The target, a HicB family protein from Finegoldia magna: MKNDILYPVVMSKEDGRYFAQCYDYEEIYAEGDTIEEALKNIKEVFGLIFYDFEEDEYKKASNIEDIMKELKEGEFVVYVNVWLPYEFSKVKVVNTKKTLTIPNHLNMLGQYKNINFSKILTEALEKELNVK

The starting design, a 70-residue minibinder: QIERYVELLFAIVRRQYRIAEKKGLVTPEVEKIYYDAVEIVSEGSSDPDFYPKALKKLKKLLRKLVSLRR

Predicted starting complex, target first:
Amino acid sequence: MKNDILYPVVMSKEDGRYFAQCYDYEEIYAEGDTIEEALKNIKEVFGLIFYDFEEDEYKKASNIEDIMKELKEGEFVVYVNVWLPYEFSKVKVVNTKKTLTIPNHLNMLGQYKNINFSKILTEALEKELNVK
Amino acid sequence: QIERYVELLFAIVRRQYRIAEKKGLVTPEVEKIYYDAVEIVSEGSSDPDFYPKALKKLKKLLRKLVSLRR
């Protein structure tokens, strides 16, 4: 079920770099040269950490009021929405088998031309889903 | 791609190791595991199994480092 998560991330900047620390998980941390890069990186870290979590390992996200009591000078909070199926797919570097049906004439022509069905399907899915 | 994920995870491991070190929680066993990981990641490899194995090792080490404060 957990397709989307929303967790507070404490942001800071030092020496021109941005640091992102999930408030609820010490291990969910990332850096970047820009806010965008740091956020992109921490979204991937969410996937790296959570992909093998059991249901009882998911913590309830802290609310903003509690976090603001602990913020240091120059820190700010961003709530990060992560689409877990996407991030999990990037962590699990294994192909999966998918059984499907295609029109026979396309199968025969594809075999005749010796095309790579898996590669073509993957490229089409990447385009449709707007992912790299 | 997998190399990028190893880099992300190693940065977290390094941060968690330094926190544990400052709190006096690093044992000789943990220290050896950490510096072995540092050496492995810094060397790299063209072996296709290298980076997936490195990722798994780093994740196990990370769980251990976080658990030291529990």
């Amino acid at each position: 079920m957990k397709n989307d998560i929303l967790y507070p991330v404490v942001m800071s900047k030092e020496d021109g770099r941005y640091f992102a620390q999930c408030y609820d998980y010490e291990e969910i941390y990332a850096e970047g040269d820009t806010i965008e890069e740091a956020l992109k990186n921490i979204k991937e870290v969410f996937g790296l950490i959570f992909y093998d979590f059991e249901e009882d390992e998911y913590k309830k996200a802290s609310n903003i009021e509690d976090i603001m009591k602990e913020l240091k000078e120059g820190e700010f909070v961003v709530y990060v929405n992560v689409w877990l199926p996407y991030e999990f797919s990037k962590v699990k570097v294994v192909n999966t088998k998918k059984t499907l049906t295609i029109p026979n004439h396309l199968n025969m022509l594809g075999q005749y031309k010796n095309i790579n069905f898996s590669k073509i399907l993957t490229e089409a899915l990447e385009k449709e889903l707007n992912v790299k | 791609q997998i190399e990028r994920y190893v880099e992300l995870l190693f940065a977290i491991v390094r941060r968690q190791y330094r926190i544990a070190e400052k709190k006096g929680l690093v044992t000789p066993e943990v220290e050896k595991i950490y510096y072995d990981a540092v050496e492995i990641v810094s060397e790299g490899s063209s072996d296709p199994d290298f980076y997936p194995k490195a990722l798994k090792k780093l994740k196990k080490l990370l769980r251990k480092l976080v658990s030291l404060r529990r």

The site combined a hydrophobic patch with several acidic residues. Target helices supplied V45, L48, I49, Y51 and V91, along with the polar N41, E44 and K90. Strands contributed Q21 and Y29, and loops added E26, E27 and D52. The binder faced this surface with helices 1 and 3. All structures and binding effects here were predicted from modelled interfaces, not measured.

Round 1 made Y5F and L8Y in binder helix 1, and predicted binding fell sharply. F5 still lay against target L48, K90 and V91, but lacked the hydroxyl that had hydrogen-bonded to the K90 backbone. L8 had fitted against target N41 and L48, whereas the bulkier Y8 only grazed E44 and L48. Either loss could have been responsible, and the starting design remained the parent sequence.

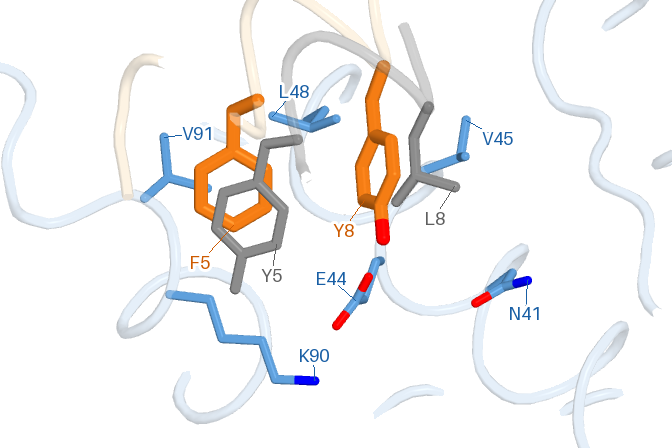
Y5F and L8Y, with old side chains in gray, new ones in orange, and target N41, E44, V45, L48, K90 and V91 in blue. Dashes in these pictures mark polar contacts in a single prediction; the text goes by what most predictions agree on, which may be fewer bonds.

Round 2 assessed K59Y with R63N in helix 3; the computed verdict was strongly detrimental. Binder K59 had hydrogen-bonded to the backbone of target L48 and I49, rested against I49 and Y51, and formed a salt bridge with D52. Binder R63 had paired with target D52 and E57. The variant could not be placed reliably, perhaps because two positive charges facing an acidic patch were gone. It was dropped.

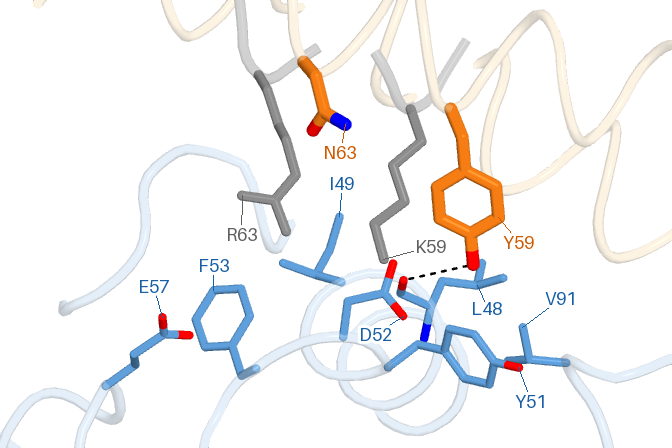
K59Y and R63N near target L48, I49, Y51, D52 and E57.

Given K59H and V66N in round 3, the binder was expected to bind far worse. Histidine is shorter than lysine and mostly neutral, so it probably could not reproduce the bonds to the target backbone and D52. V66N also altered a helix 3 residue that had leaned on target E27. No dependable pose emerged, and neither substitution was kept.

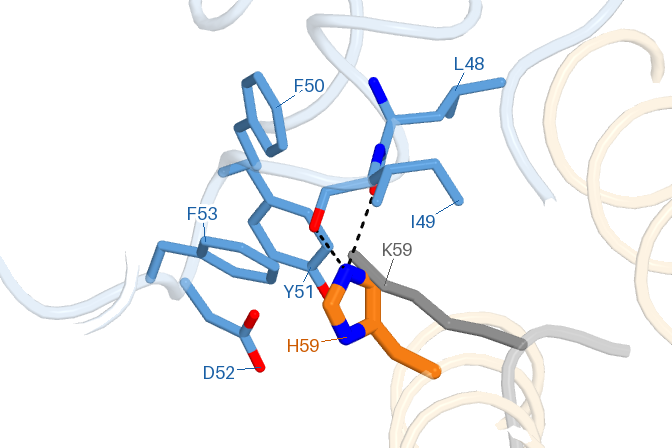
K59H beside target residues L48 through F53.

With R4H and R15H in helix 1, predicted binding went up in round 4. Binder R4 had bonded to target N41 and E44, but sat near the like charge of K40. H4 made a hydrogen bond to target E44, plausibly with less repulsion. H15 lay against target Y29 as the arginine had, while binder L8 and L9 gained packing against target V45 and L48, respectively. Both histidines entered the parent sequence, their separate contributions unknown.

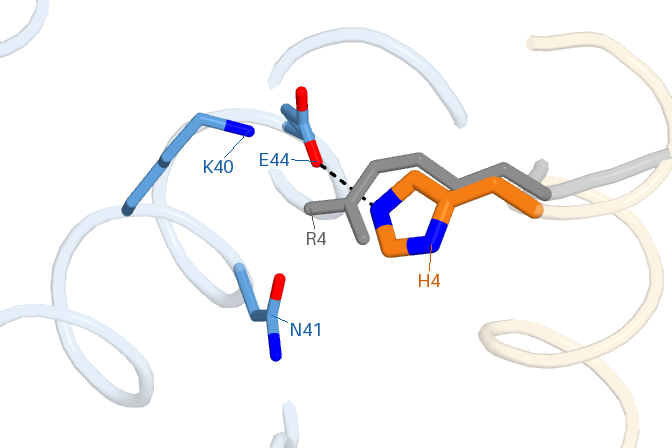
R4H with target K40, N41 and E44.

The I19K variant of round 5 was judged inconsequential for predicted binding. Binder I19, in helix 1, had made no consistent contact, and the lysine reached target E26 to form a salt bridge. An exposed ion pair often gains little over the same charges in water, which may explain the result. The parent sequence kept I19.

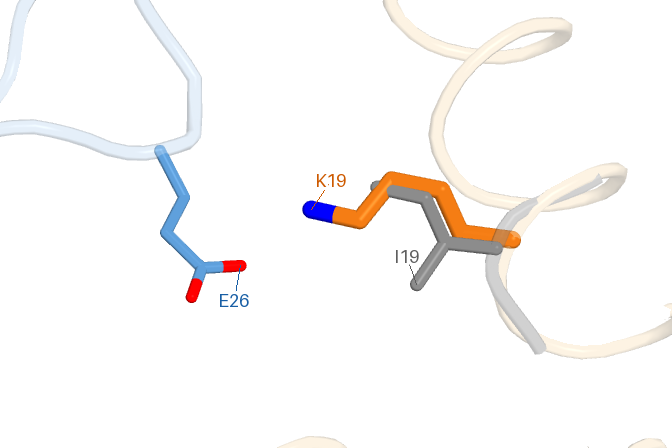
I19K and target E26.

In round 6, a binder given Y5W and V66R was expected to bind about as well as the parent sequence. W5 preserved the packing against target L48, K90 and V91 and hydrogen-bonded to E44. Where V66 had hardly reached the target, R66 paired with its E27 and E57 and lay against F53. However, binder L9 and L55 lost their packing with target L48, and binder Q16 lost its hydrogen bond. Gains and losses may have cancelled, and the pair was not carried forward.

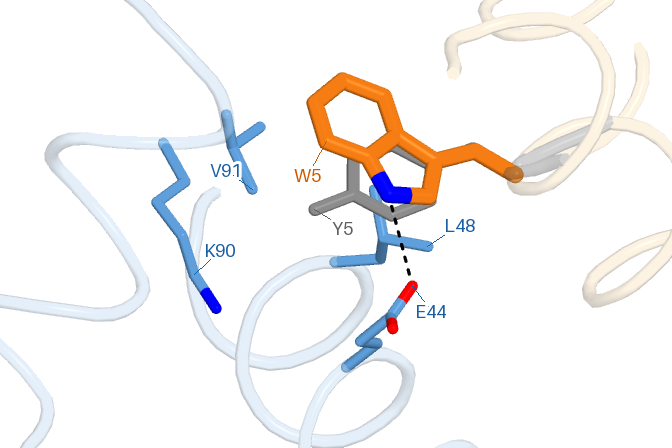
Y5W among target E44, L48, K90 and V91.

Round 7 made Q16N in helix 1, and modelled binding rose. Q16 had hydrogen-bonded to the backbone of target E26, while the shorter asparagine only brushed that residue. Meanwhile, binder R69 and R70 gained packing against E26. Shortening one side chain may have let the binder's C-terminal end settle against this target loop, more than repaying the lost bond. N16 joined the parent sequence.

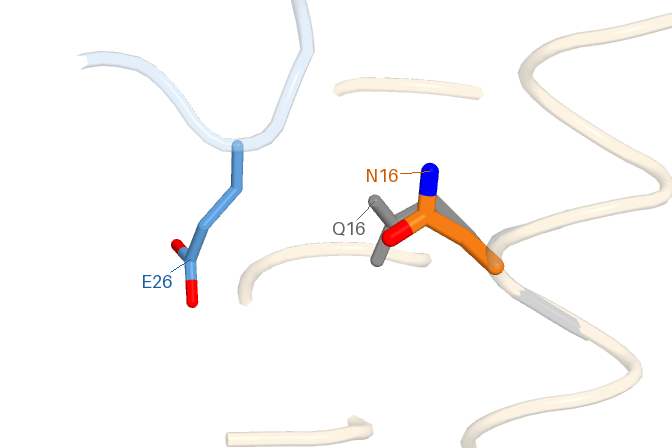
Q16N next to target E26.

Round 8 combined L8H, L9Y, L62D and R70A; the predicted effect was severely detrimental. Binder L8 and L9 had covered target L48, with L8 also reaching N41 and V45. L62D put an acid where leucine had met target E27, and R70A removed a salt bridge to target E26. Each change was a plausible liability, but without a trustworthy pose or single variants, none could be singled out. All were discarded.

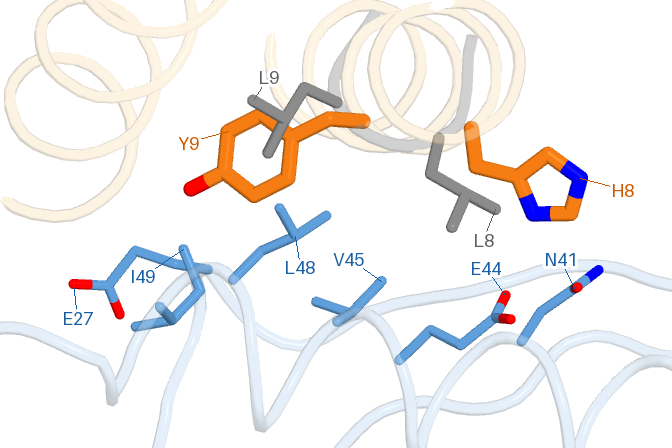
L8H and L9Y, overlaid on the earlier design's pose, with target E27, N41, E44, V45, L48 and I49.

Given L8R, H15M, K59R and R69K in round 9, the binder was predicted to bind much more weakly. Its placement was again uncertain. L8R introduced a charge where leucine had met hydrophobic target V45 and L48. K59R kept its charge, but the broad guanidinium group may not have fitted where lysine bonded to the target backbone. The other substitutions altered partners of target Y29 and E26, so the cause stayed unresolved, and the parent sequence stood.

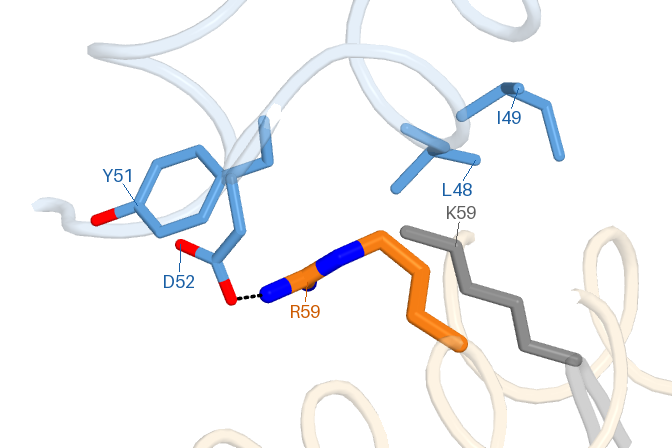
K59R with target L48, I49, Y51 and D52.

Round 10 introduced Q1S, P52L, A54S and L55I, and predicted binding increased. In helix 3, I55 packed against target L48, a contact that L55 no longer made consistently in the parent sequence. P52 had skimmed target V93, and L52 instead skimmed Y51 and V91. Binder positions 1 and 54 had no lasting contact before or after. Better coverage of the hydrophobic patch was one reasonable explanation, and replacing proline may also have steadied the helix. All four were carried forward together.

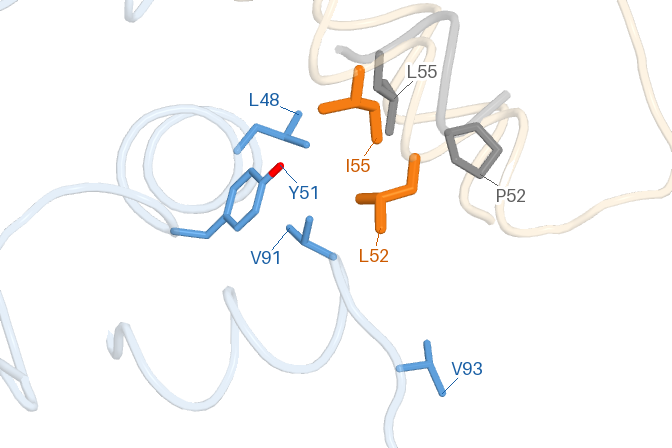
L55I and P52L near target L48, Y51, V91 and V93.

For H4L with R69Q in round 11, the computed verdict was strongly unfavorable. Leucine could not replace the hydrogen bond from binder H4 to target E44, and neutral Q69 gave up the salt bridge to target E26. Two target carboxylates thus lost polar partners at once, which probably accounted for the decline. The variant was set aside.

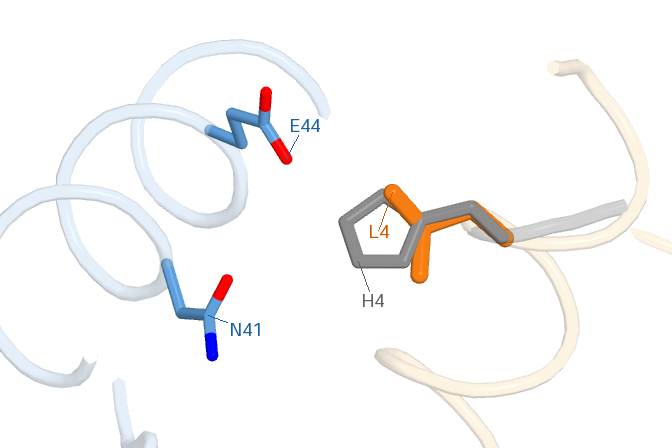
H4L beside target N41 and E44.

With K59F alone in round 12, the binder was expected to bind far worse. Phenylalanine still touched target L48, but lost the backbone hydrogen bonds, the packing against I49 and Y51, and the salt bridge to D52. The pose shifted, and binder Y5 and I55 lost packing too. This single substitution suggested that the lysine's charged tip helped position the whole binder, a job that a hydrophobic ring could not do. K59 stayed.

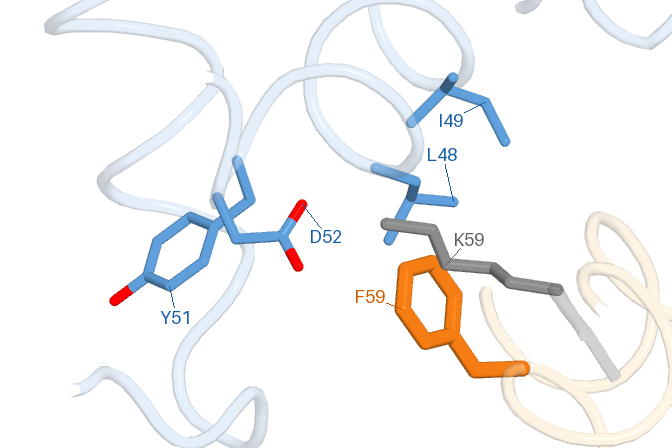
K59F with target L48, I49, Y51 and D52.

Round 13 made R70I at the binder's C-terminus, and predicted binding went down. R70 had both lain against target E26 and paired with its charge, whereas isoleucine made only glancing contact. New packing between binder V66 and target E27 apparently did not compensate, so the arginine was retained.

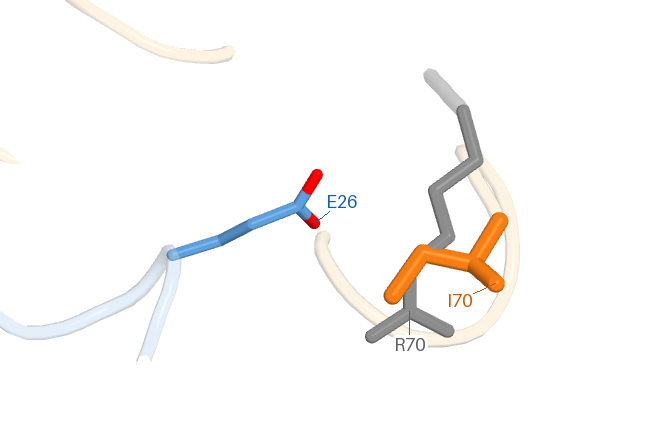
R70I and target E26.

Round 14 assessed Y5L with V13A in helix 1; the prediction was heavily detrimental. L5 touched the same target residues as tyrosine (E44, L48, K90 and V91), and position 13 made no regular contact in either form, so their own contacts did not explain the drop. Elsewhere, binder L8 lost target L48, and binder R70 approached the like charge of target K59. Smaller side chains may have loosened the interface or the binder's fold. Neither was kept.

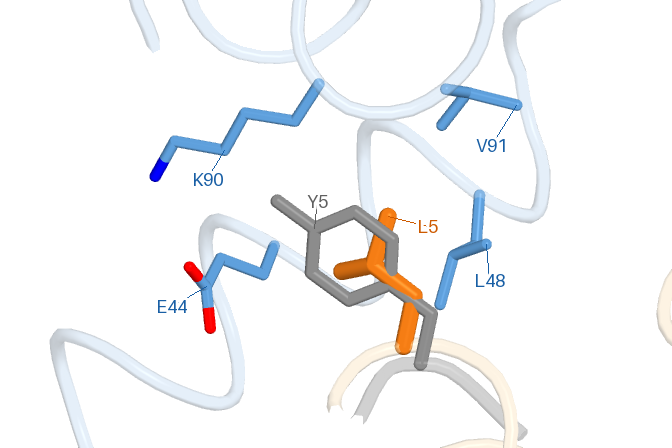
Y5L among target E44, L48, K90 and V91.

Given S42A and R70N in round 15, the binder was predicted to bind much as before. Position 42, in helix 2, had no stable target contact, and N70 replaced the salt bridge to target E26 with a hydrogen bond. Binder Y51 gained a bond to the backbone of target V91, while binder Y5 lost its packing there. Set beside R70I, this hinted that a neutral polar partner could suffice for target E26. The parent sequence was unchanged.

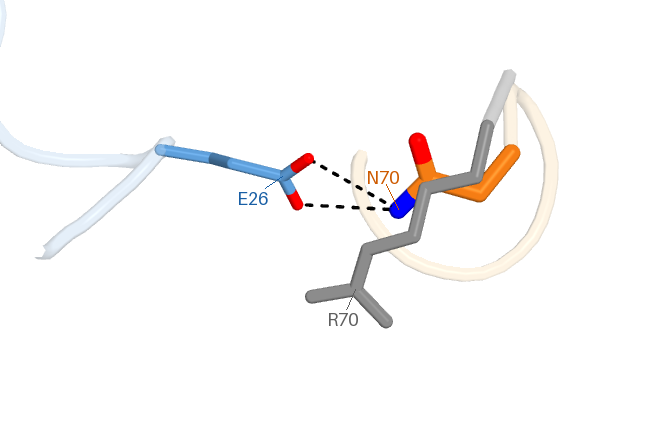
R70N next to target E26.

When round 16 made L62V in helix 3, modelled binding stayed about level. Valine rested against target E27 as leucine had, suggesting some tolerance for a smaller aliphatic side chain. Contacts gained elsewhere, including a salt bridge from binder R63 to target D52, brought no clear benefit, and L62 was kept.

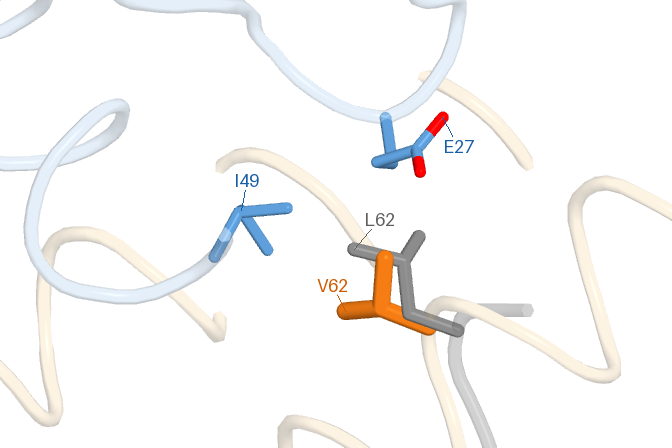
L62V with target E27 and I49.

Round 17 assessed L52F in helix 3; the computed effect was negligible. Leucine had only grazed target Y51 and V91, and the larger ring packed against both and against K92. The contacts did not explain why this added packing brought no gain, and the substitution was not adopted.

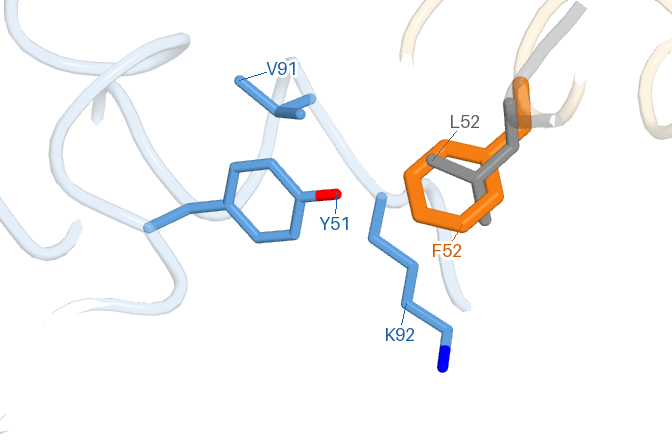
L52F near target Y51, V91 and K92.

The best design was the parent sequence from round 10, carrying Q1S, R4H, R15H, Q16N, P52L, A54S and L55I. It was predicted to bind far better than the start, with a confidently modelled interface.

Its sequence: SIEHYVELLFAIVRHNYRIAEKKGLVTPEVEKIYYDAVEIVSEGSSDPDFYLKSIKKLKKLLRKLVSLRR

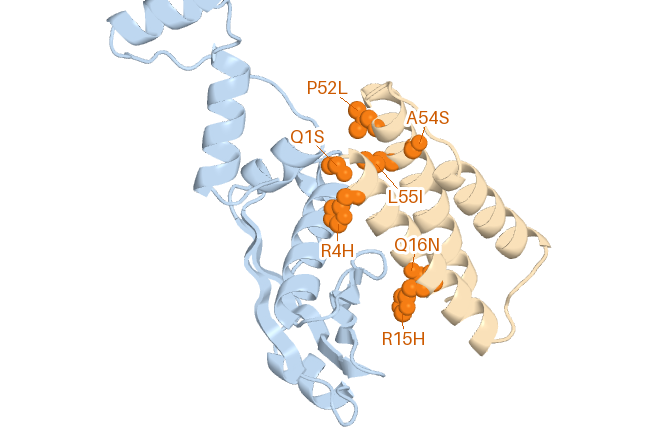
The final complex, with the target in pale blue, the binder in pale orange, and side chains that differ from the start as orange spheres.

Overall, the predictions favored a binder that covered the hydrophobic surface around target L48 and gave the surrounding acids polar partners. Binder Y5, L8, L9 and I55 converged on L48, while I12 met target V45 and, with H15, target Y29. A large aromatic able to donate a hydrogen bond seemed to suit position 5, and leucine position 8, although both were varied only in combinations. Lysine was favored at binder position 59, where it joined backbone hydrogen bonds to packing and a salt bridge with target D52. Every variant that replaced it fared far worse.

Around that core, the predictions favored histidines at binder positions 4 and 15 as a pair, the shorter asparagine at 16, and positive residues at 69 and 70 facing target E26, with asparagine apparently tolerated at 70. They argued against giving target E26 or E44 a hydrophobic partner in place of a polar one, and against bulky or charged residues at binder position 8. Extra contacts from binder K19 or F52 were not enough to improve predicted binding.